Substitutions in an antibody Fv against a Heliobacteriaceae protein

A leucine stands out from an aspartate-rich loop of the target, a restriction endonuclease domain-containing protein from Heliobacteriaceae. In the starting antibody Fv, side chains from both the heavy and light chains gather around it.

Target sequence: MGLHRGRVHSMLEQAKEQGRKVYVYFADGDVKRFQIVDLTPTIAYGIRDDILDPTIQPIPTQKITAVEWV

Starting design: VH: EVQLLESGGGLVQPGGSLRLSCAASGFTLDGGFMSWVRQAPGKGLEWVSSINLESGTTYYADSVKGRFTISRDNSKNTLYLQMNSLRAEDTAVYYCARSYSGEYNFDLGMDVWGQGTTVTVSS VL: QAVLTQPASLSASPGASASLTCTLRSGIDVGRYIIYWYQQKPGSPPQYLLRYLTESNKQQGSGVPSRFSGSKDASANAGILLISGLQSEDEADYYCMIMTKGRIVFGGGTKLTVL

Modelled complex:
């Protein structure tokens, strides 16, 4: 649990810093592709690039189970 | 060397049908979006339709829903716009455009455009 | 109410700067949207110029001179295209664009005249 959250947060930070897209996995089984534009300890801010709605979306990091490079 | 070439425009009567083609070269239709954008004489740009090349999801402007269908044929590297029940207000130059989507911070801007094909709907 | 509003025309002198605005409808916050900009010269298709979300998330189109830049004016709820050091070839129509709720929306365009 703590190791998974640490890995999630670290990868989100790398995605933001490198400008590299990620798949974000959620506890409900949903998967979404994001560009991470900002990150706090509890919220990631992302933009979807695979739909015609690339607005900034807040993503509570508690709801994220995994992050994977695109 | 990335290029788009539209064809299939012409003169058609109201209620008629026409199929536009957009041949792509220098890239494959396998990622990002392809769009149709039209411009009536002396007017601004109006988005018509888009397709997500990865998922196949299609999107349409309200003014064309139910009348126009966007599609592609990957074996021919070609995008299509089937236009049915044409109206005078559909008269325009029709452009196809590519929106690239790479691995990195990037962009859904329409970075490659064709030269356009003219559709005239007149009785 | 139009989703994006641009002034129909703007004039500026060679060597000066032009500030082209793209105002979003009330209830649509410019801070949450990527603003895309296109240039179109007579008889030609549009050409992509740049996009702007924030200073840390922006992109210049390929081959677009650095004298073109984007920004936002939050108090006016507007995206801004700044063209500095105006040249005669900058005379063109300029369109802003956003993507929202499964739609692509263009502004009405601004005709820039370089006197």
């Amino acid at each position: 649990m703590g190791l998974h959250r640490g890995r999630v947060h670290s990868m989100l930070e790398q995605a933001k810093e490198q400008g590299r897209k990620v798949y974000v996995y959620f506890a409900d089984g949903d998967v979404k592709r994001f560009q991470i534009v900002d990150l706090t300890p509890t919220i990631a801010y992302g933009i979807r690039d695979d739909i015609l709605d690339p607005t900034i979306q807040p993503i509570p990091t508690q709801k994220i189970t995994a992050v994977e490079w695109v | 060397e990335v290029q788009l070439l539209e064809s299939g425009g012409g003169l058609v009567q109201p209620g008629g049908s026409l199929r536009l083609s957009c041949a792509a070269s220098g890239f494959t239709l396998d990622g990002g979006f392809m769009s149709w954008v039209r411009q009536a004489p002396g007017k601004g740009l109006e988005w018509v339709s888009s397709i997500n090349l990865e998922s196949g999801t299609t999107y349409y402007a309200d003014s064309v829903k139910g009348r126009f269908t966007i599609s592609r044929d990957n074996s021919k590297n070609t995008l299509y716009l089937q236009m049915n029940s044409l109206r005078a207000e559909d008269t325009a130059v029709y452009y196809c455009a590519r929106s690239y989507s790479g691995e990195y911070n990037f962009d859904l801007g329409m970075d490659v455009w064709g030269q356009g094909t003219t559709v005239t709907v007149s009785s | 109410q139009a989703v994006l509003t641009q002034p129909a025309s703007l004039s500026a002198s060679p060597g000066a700067s032009a500030s082209l605005t793209c105002t979003l409808r009330s209830g649509i916050d410019v801070g949450r949207y990527i603003i895309y900009w296109y240039q179109q010269k007579p008889g030609s298709p549009p050409q992509y110029l740049l996009r702007y979300l924030t200073e840390s998330n922006k992109q210049q189109g390929s081959g677009v001179p650095s004298r073109f830049s984007g920004s936002k004016d939050a108090s006016a709820n507007a995206g801004i295209l700044l063209i500095s050091g105006l040249q005669s070839e900058d005379e063109a129509d300029y369109y802003c664009m956003i993507m929202t709720k499964g739609r692509i929306v263009f502004g009405g365009g601004t005709k820039l005249t370089v006197l």

All structures and changes in binding described here come from computation, not from experiment. Residues are numbered sequentially along each chain, not by an antibody scheme. Each mutant is made from, and compared with, the best design so far, called the template.

Heavy N52D, in CDR-H2, is predicted to bind worse than the starting design. Heavy Asn52 hydrogen bonds to the backbone of target Asp50, whereas the aspartate only grazes that residue. Heavy Phe33 also loses its packing there, although light Leu53 gains contact with target Val37. Aspartate cannot donate a hydrogen bond as an amide can, and its charge probably suits this acidic loop poorly.

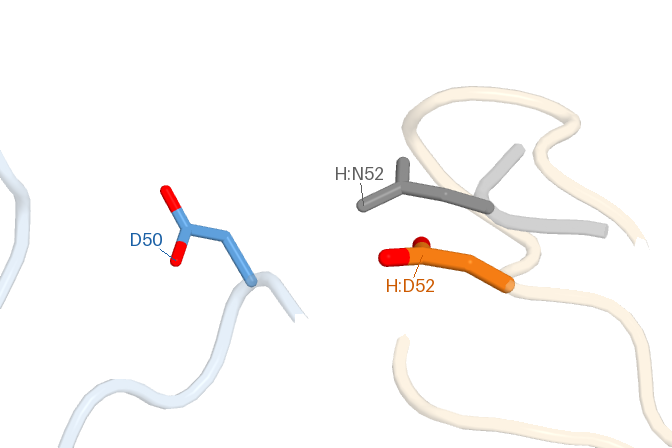
Heavy N52D beside target Asp50, with the old side chain in gray, the new one in orange and the target in blue. These views use one predicted model apiece and draw its polar contacts as dashes; only those that persist from model to model count as bonds in the text.

With heavy Y104F, in CDR-H3, predicted binding is essentially unchanged. Either ring lies against target Arg20, which suggests that the hydroxyl adds little to this contact. The template keeps its tyrosine.

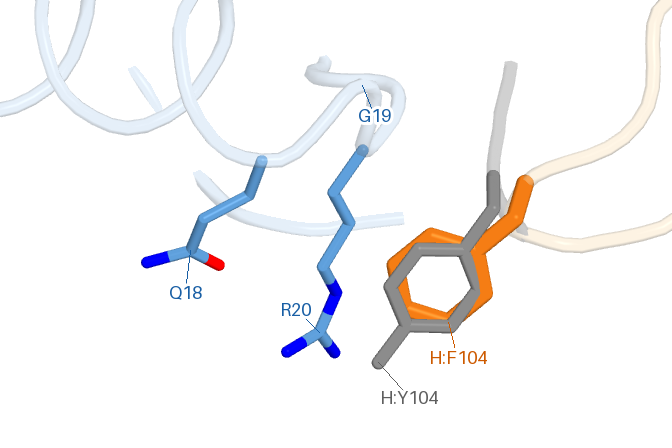
Heavy Y104F with target Gln18, Gly19 and Arg20.

Heavy F33Y, in CDR-H1, improves predicted binding and becomes the template. The phenylalanine rests against target Asp50, Ile51 and Leu52. The tyrosine still packs against target Leu52 and now hydrogen bonds to the backbone of target Asp49, Ile51 and Leu52. Its hydroxyl probably satisfies backbone groups that a bare ring can only cover. Elsewhere, heavy Glu103 gains a salt bridge to target Arg20, and light Arg32 a hydrogen bond to target Thr55.

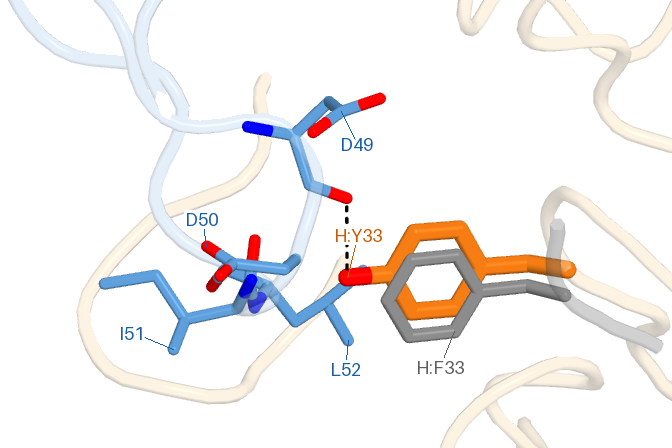
Heavy F33Y with target Asp49, Asp50, Ile51 and Leu52.

The CDR-H3 mutant heavy D107N is predicted to bind better, and the substitution is carried forward. Neither side chain makes a lasting contact with the target, so the contacts do not explain the gain. Removing a negative charge might ease the approach to the acidic loop, but that is conjecture.

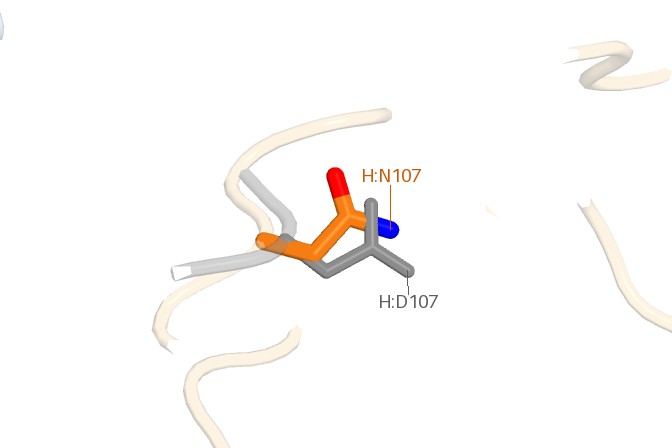
Heavy D107N, with no target residue near enough to be drawn.

Heavy Y33L greatly reduces predicted binding. Leucine keeps the contact with target Leu52 but cannot make the tyrosine's hydrogen bonds to the loop backbone. CDR-H3 loses contacts too: heavy Phe106 parts from target Ile47 and Arg48, and heavy Leu108 from target Pro54. Hydrophobic contact alone seems a poor replacement for a ring tipped with a hydroxyl.

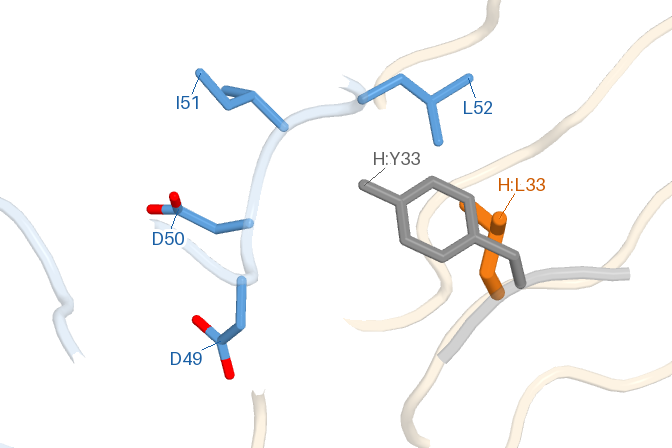
Heavy Y33L with the target loop from Asp49 to Leu52.

Light I34Y, in CDR-L1, makes the Fv far less likely to bind, by the model. In the template, light Ile34 sits against the nonpolar ring of target Pro54. The mutant cannot be placed reliably on the target, so there are no new contacts to read. Tyrosine may simply be too large for the space.

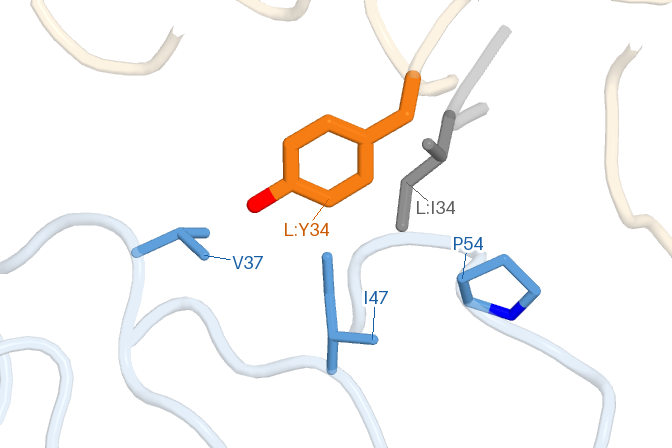
Light I34Y with target Val37, Ile47 and Pro54.

At the same position, light I34V is predicted to bind worse. Valine is one carbon shorter than isoleucine and only brushes target Pro54. Hydrogen bonds from light Arg32 to target Thr55 and from the backbone of light Lys101 to target Asp53 also disappear. Full contact with the proline may help seat these neighbors.

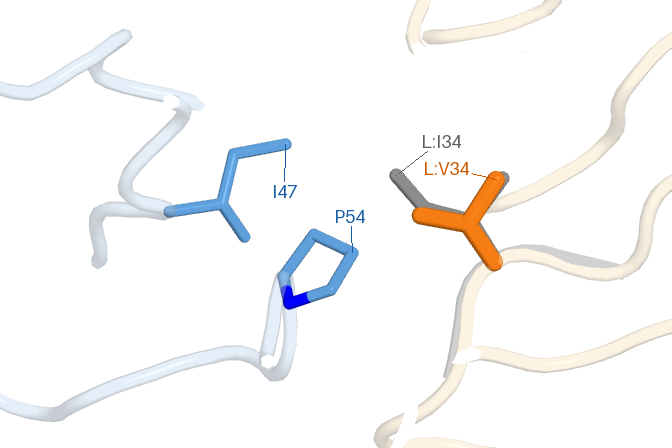
Light I34V with target Ile47 and Pro54.

Predicted binding is also reduced by light I34L. Leucine meets target Pro54 as isoleucine does, so the contacts offer no clear cause. The two are the same size but branch at different carbons, which hints that shape matters as well as bulk.

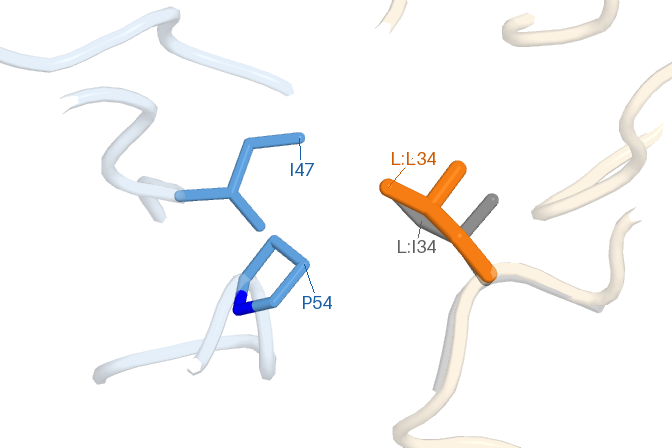
Light I34L beside target Ile47 and Pro54.

Heavy Y59L, in CDR-H2, is much less likely to bind, by the model. Heavy Tyr59 is among the side chains surrounding target Leu52, and with leucine in its place no dependable arrangement of the complex emerges. A broad aromatic face plausibly forms a wall beside the target leucine that a shorter, branched side chain cannot supply.

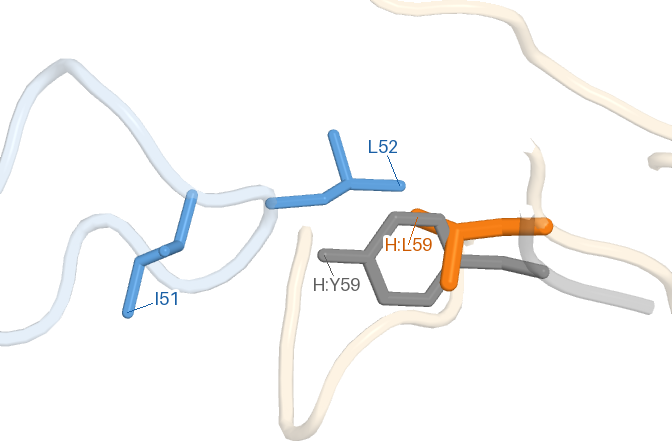
Heavy Y59L with target Ile51 and Leu52.

For heavy F106Y, in CDR-H3, predicted binding is sharply reduced. The phenylalanine nestles among target Lys21, Gln35, Ile47, Arg48 and Asp49, and of these the tyrosine retains only Gln35. Heavy Tyr33 also loses its hydrogen bond to the backbone of target Asp49, as does light Arg32 to that of target Ile56. The recess probably has no room for a hydroxyl, so the whole ring is displaced.

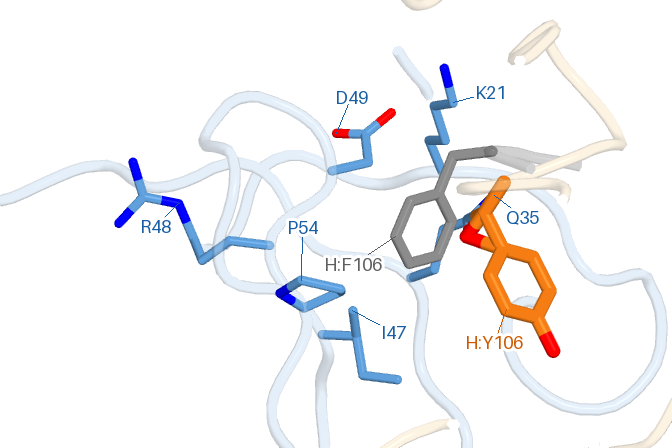
Heavy F106Y with target Lys21, Gln35, Ile47, Arg48, Asp49 and Pro54.

Light T100N, in CDR-L3, is predicted to bind far worse. Both side chains merely skim target Leu52 and Asp53, so direct contact explains little. The adjacent light Lys101 loses its backbone hydrogen bond to target Asp53, while heavy Glu103 gains one to the backbone of target Lys21. One possibility is that the beta-branched threonine holds CDR-L3 in a shape that fits the target loop.

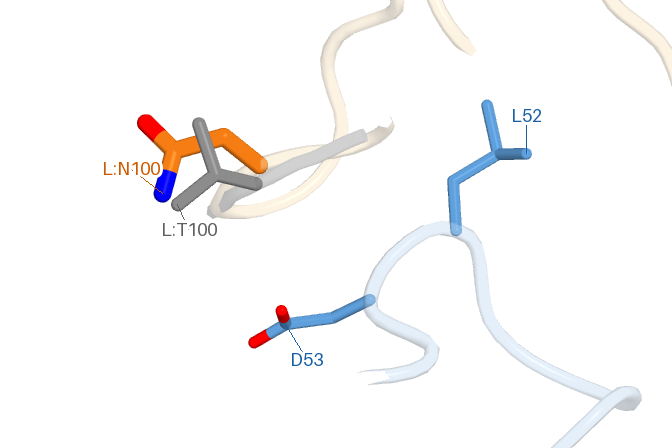
Light T100N with target Leu52 and Asp53.

Light I34S brings a large reduction in predicted binding. The isoleucine's packing against target Pro54 is gone, and serine finds no stable contact to replace it. Being small and polar, it presumably leaves the proline uncovered, a more severe form of the loss seen with valine.

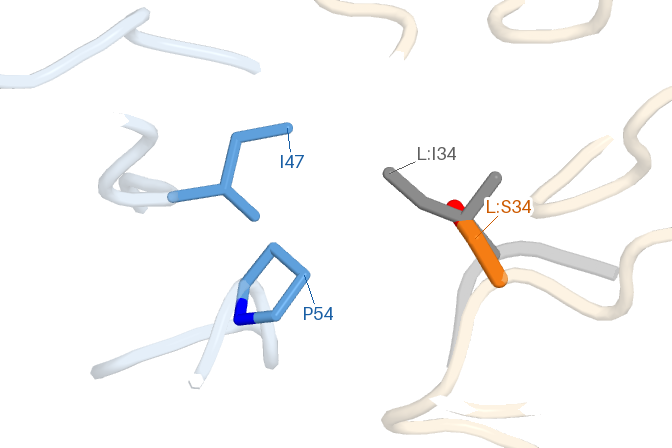
Light I34S near target Ile47 and Pro54.

With heavy N105Y, in CDR-H3, predicted binding is improved, and this mutant becomes the template. The asparagine hardly reaches target Gly19, whereas the tyrosine lies against target Gly19 and Arg20. Glycine leaves its backbone exposed and arginine has a long aliphatic stem, so both plausibly suit a flat ring. The neighboring heavy Tyr104 gains a backbone-to-backbone hydrogen bond with target Lys21 and contact with target Val70, though light Arg32 loses its hydrogen bond to target Thr55.

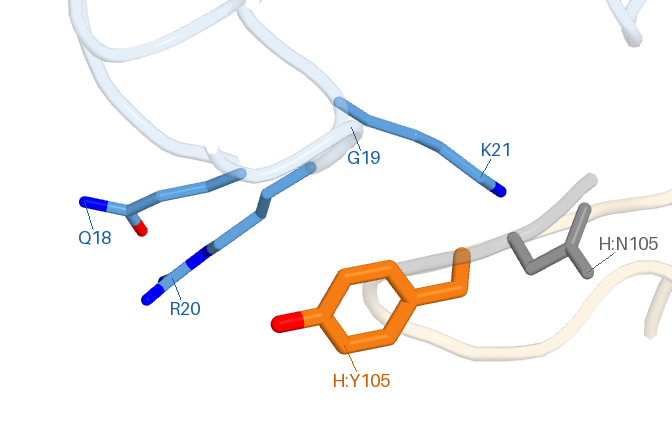
Heavy N105Y with target Gln18, Gly19, Arg20 and Lys21.

Heavy Y105W is predicted to bind worse than this new template. Tryptophan stays against target Arg20 but gives up target Gly19. As asparagine also makes little contact with that glycine, the tyrosine's advantage may lie in covering both residues at once.

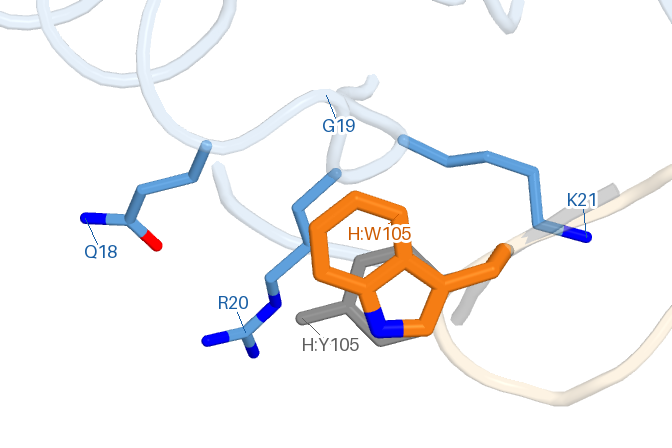
Heavy Y105W with the target stretch from Gln18 to Lys21.

Heavy Y33W leaves predicted binding much reduced. Tryptophan packs against target Asp50, Ile51 and Leu52, and heavy Trp47 gains contact with that leucine. The hydrogen bond to the backbone of target Asp49 survives, but those to target Ile51 and Leu52 are lost, along with the one from heavy Asn52 to target Asp50. The bulkier ring seems to disturb a polar network, and extra packing does not make up for it.

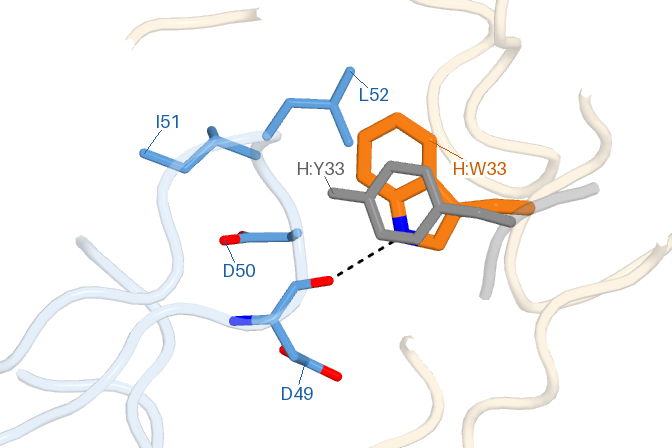
Heavy Y33W with target Asp49, Asp50, Ile51 and Leu52.

The best design overall carries heavy F33Y, D107N and N105Y, with the light chain unchanged. It is predicted to bind far better than the starting design, and its interface is modelled with confidence.

Final design: VH: EVQLLESGGGLVQPGGSLRLSCAASGFTLDGGYMSWVRQAPGKGLEWVSSINLESGTTYYADSVKGRFTISRDNSKNTLYLQMNSLRAEDTAVYYCARSYSGEYYFNLGMDVWGQGTTVTVSS VL: QAVLTQPASLSASPGASASLTCTLRSGIDVGRYIIYWYQQKPGSPPQYLLRYLTESNKQQGSGVPSRFSGSKDASANAGILLISGLQSEDEADYYCMIMTKGRIVFGGGTKLTVL

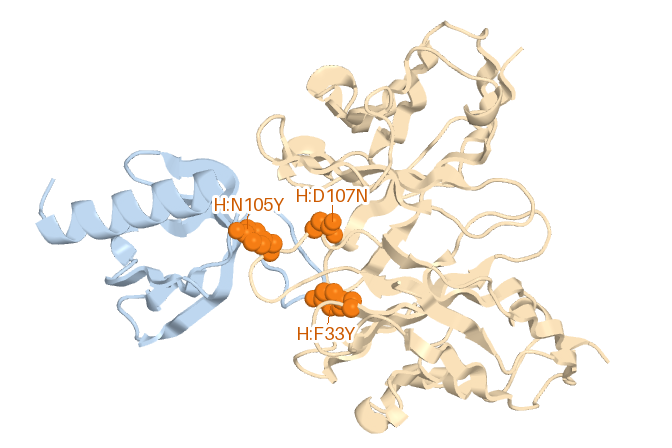
The whole final complex, with the target in pale blue, the Fv in pale orange and the side chains that differ from the start as orange spheres.

Against this target, the predictions favor a binder that encloses target Leu52 while hydrogen bonding to the backbone around it. Tyrosine at heavy 33 does both, and is preferred over phenylalanine, leucine and tryptophan. Alongside it, the predictions favor a neutral amide at heavy 52 and the aromatic tyrosine at heavy 59. Target Pro54 is best met by isoleucine at light 34, and the recess by target Ile47 by an unadorned phenylalanine at heavy 106. Along target Gly19 and Arg20, tyrosine is favored at heavy 105, while either tyrosine or phenylalanine serves at heavy 104.

Positions with little direct contact count too, with threonine preferred at light 100 and asparagine at heavy 107. The predictions argue against negative charge at heavy 52 or 107, tryptophan at heavy 33 or 105, a hydroxyl at heavy 106, and larger, smaller or differently branched side chains at light 34. An added hydroxyl appears to pay where it has both room and backbone partners.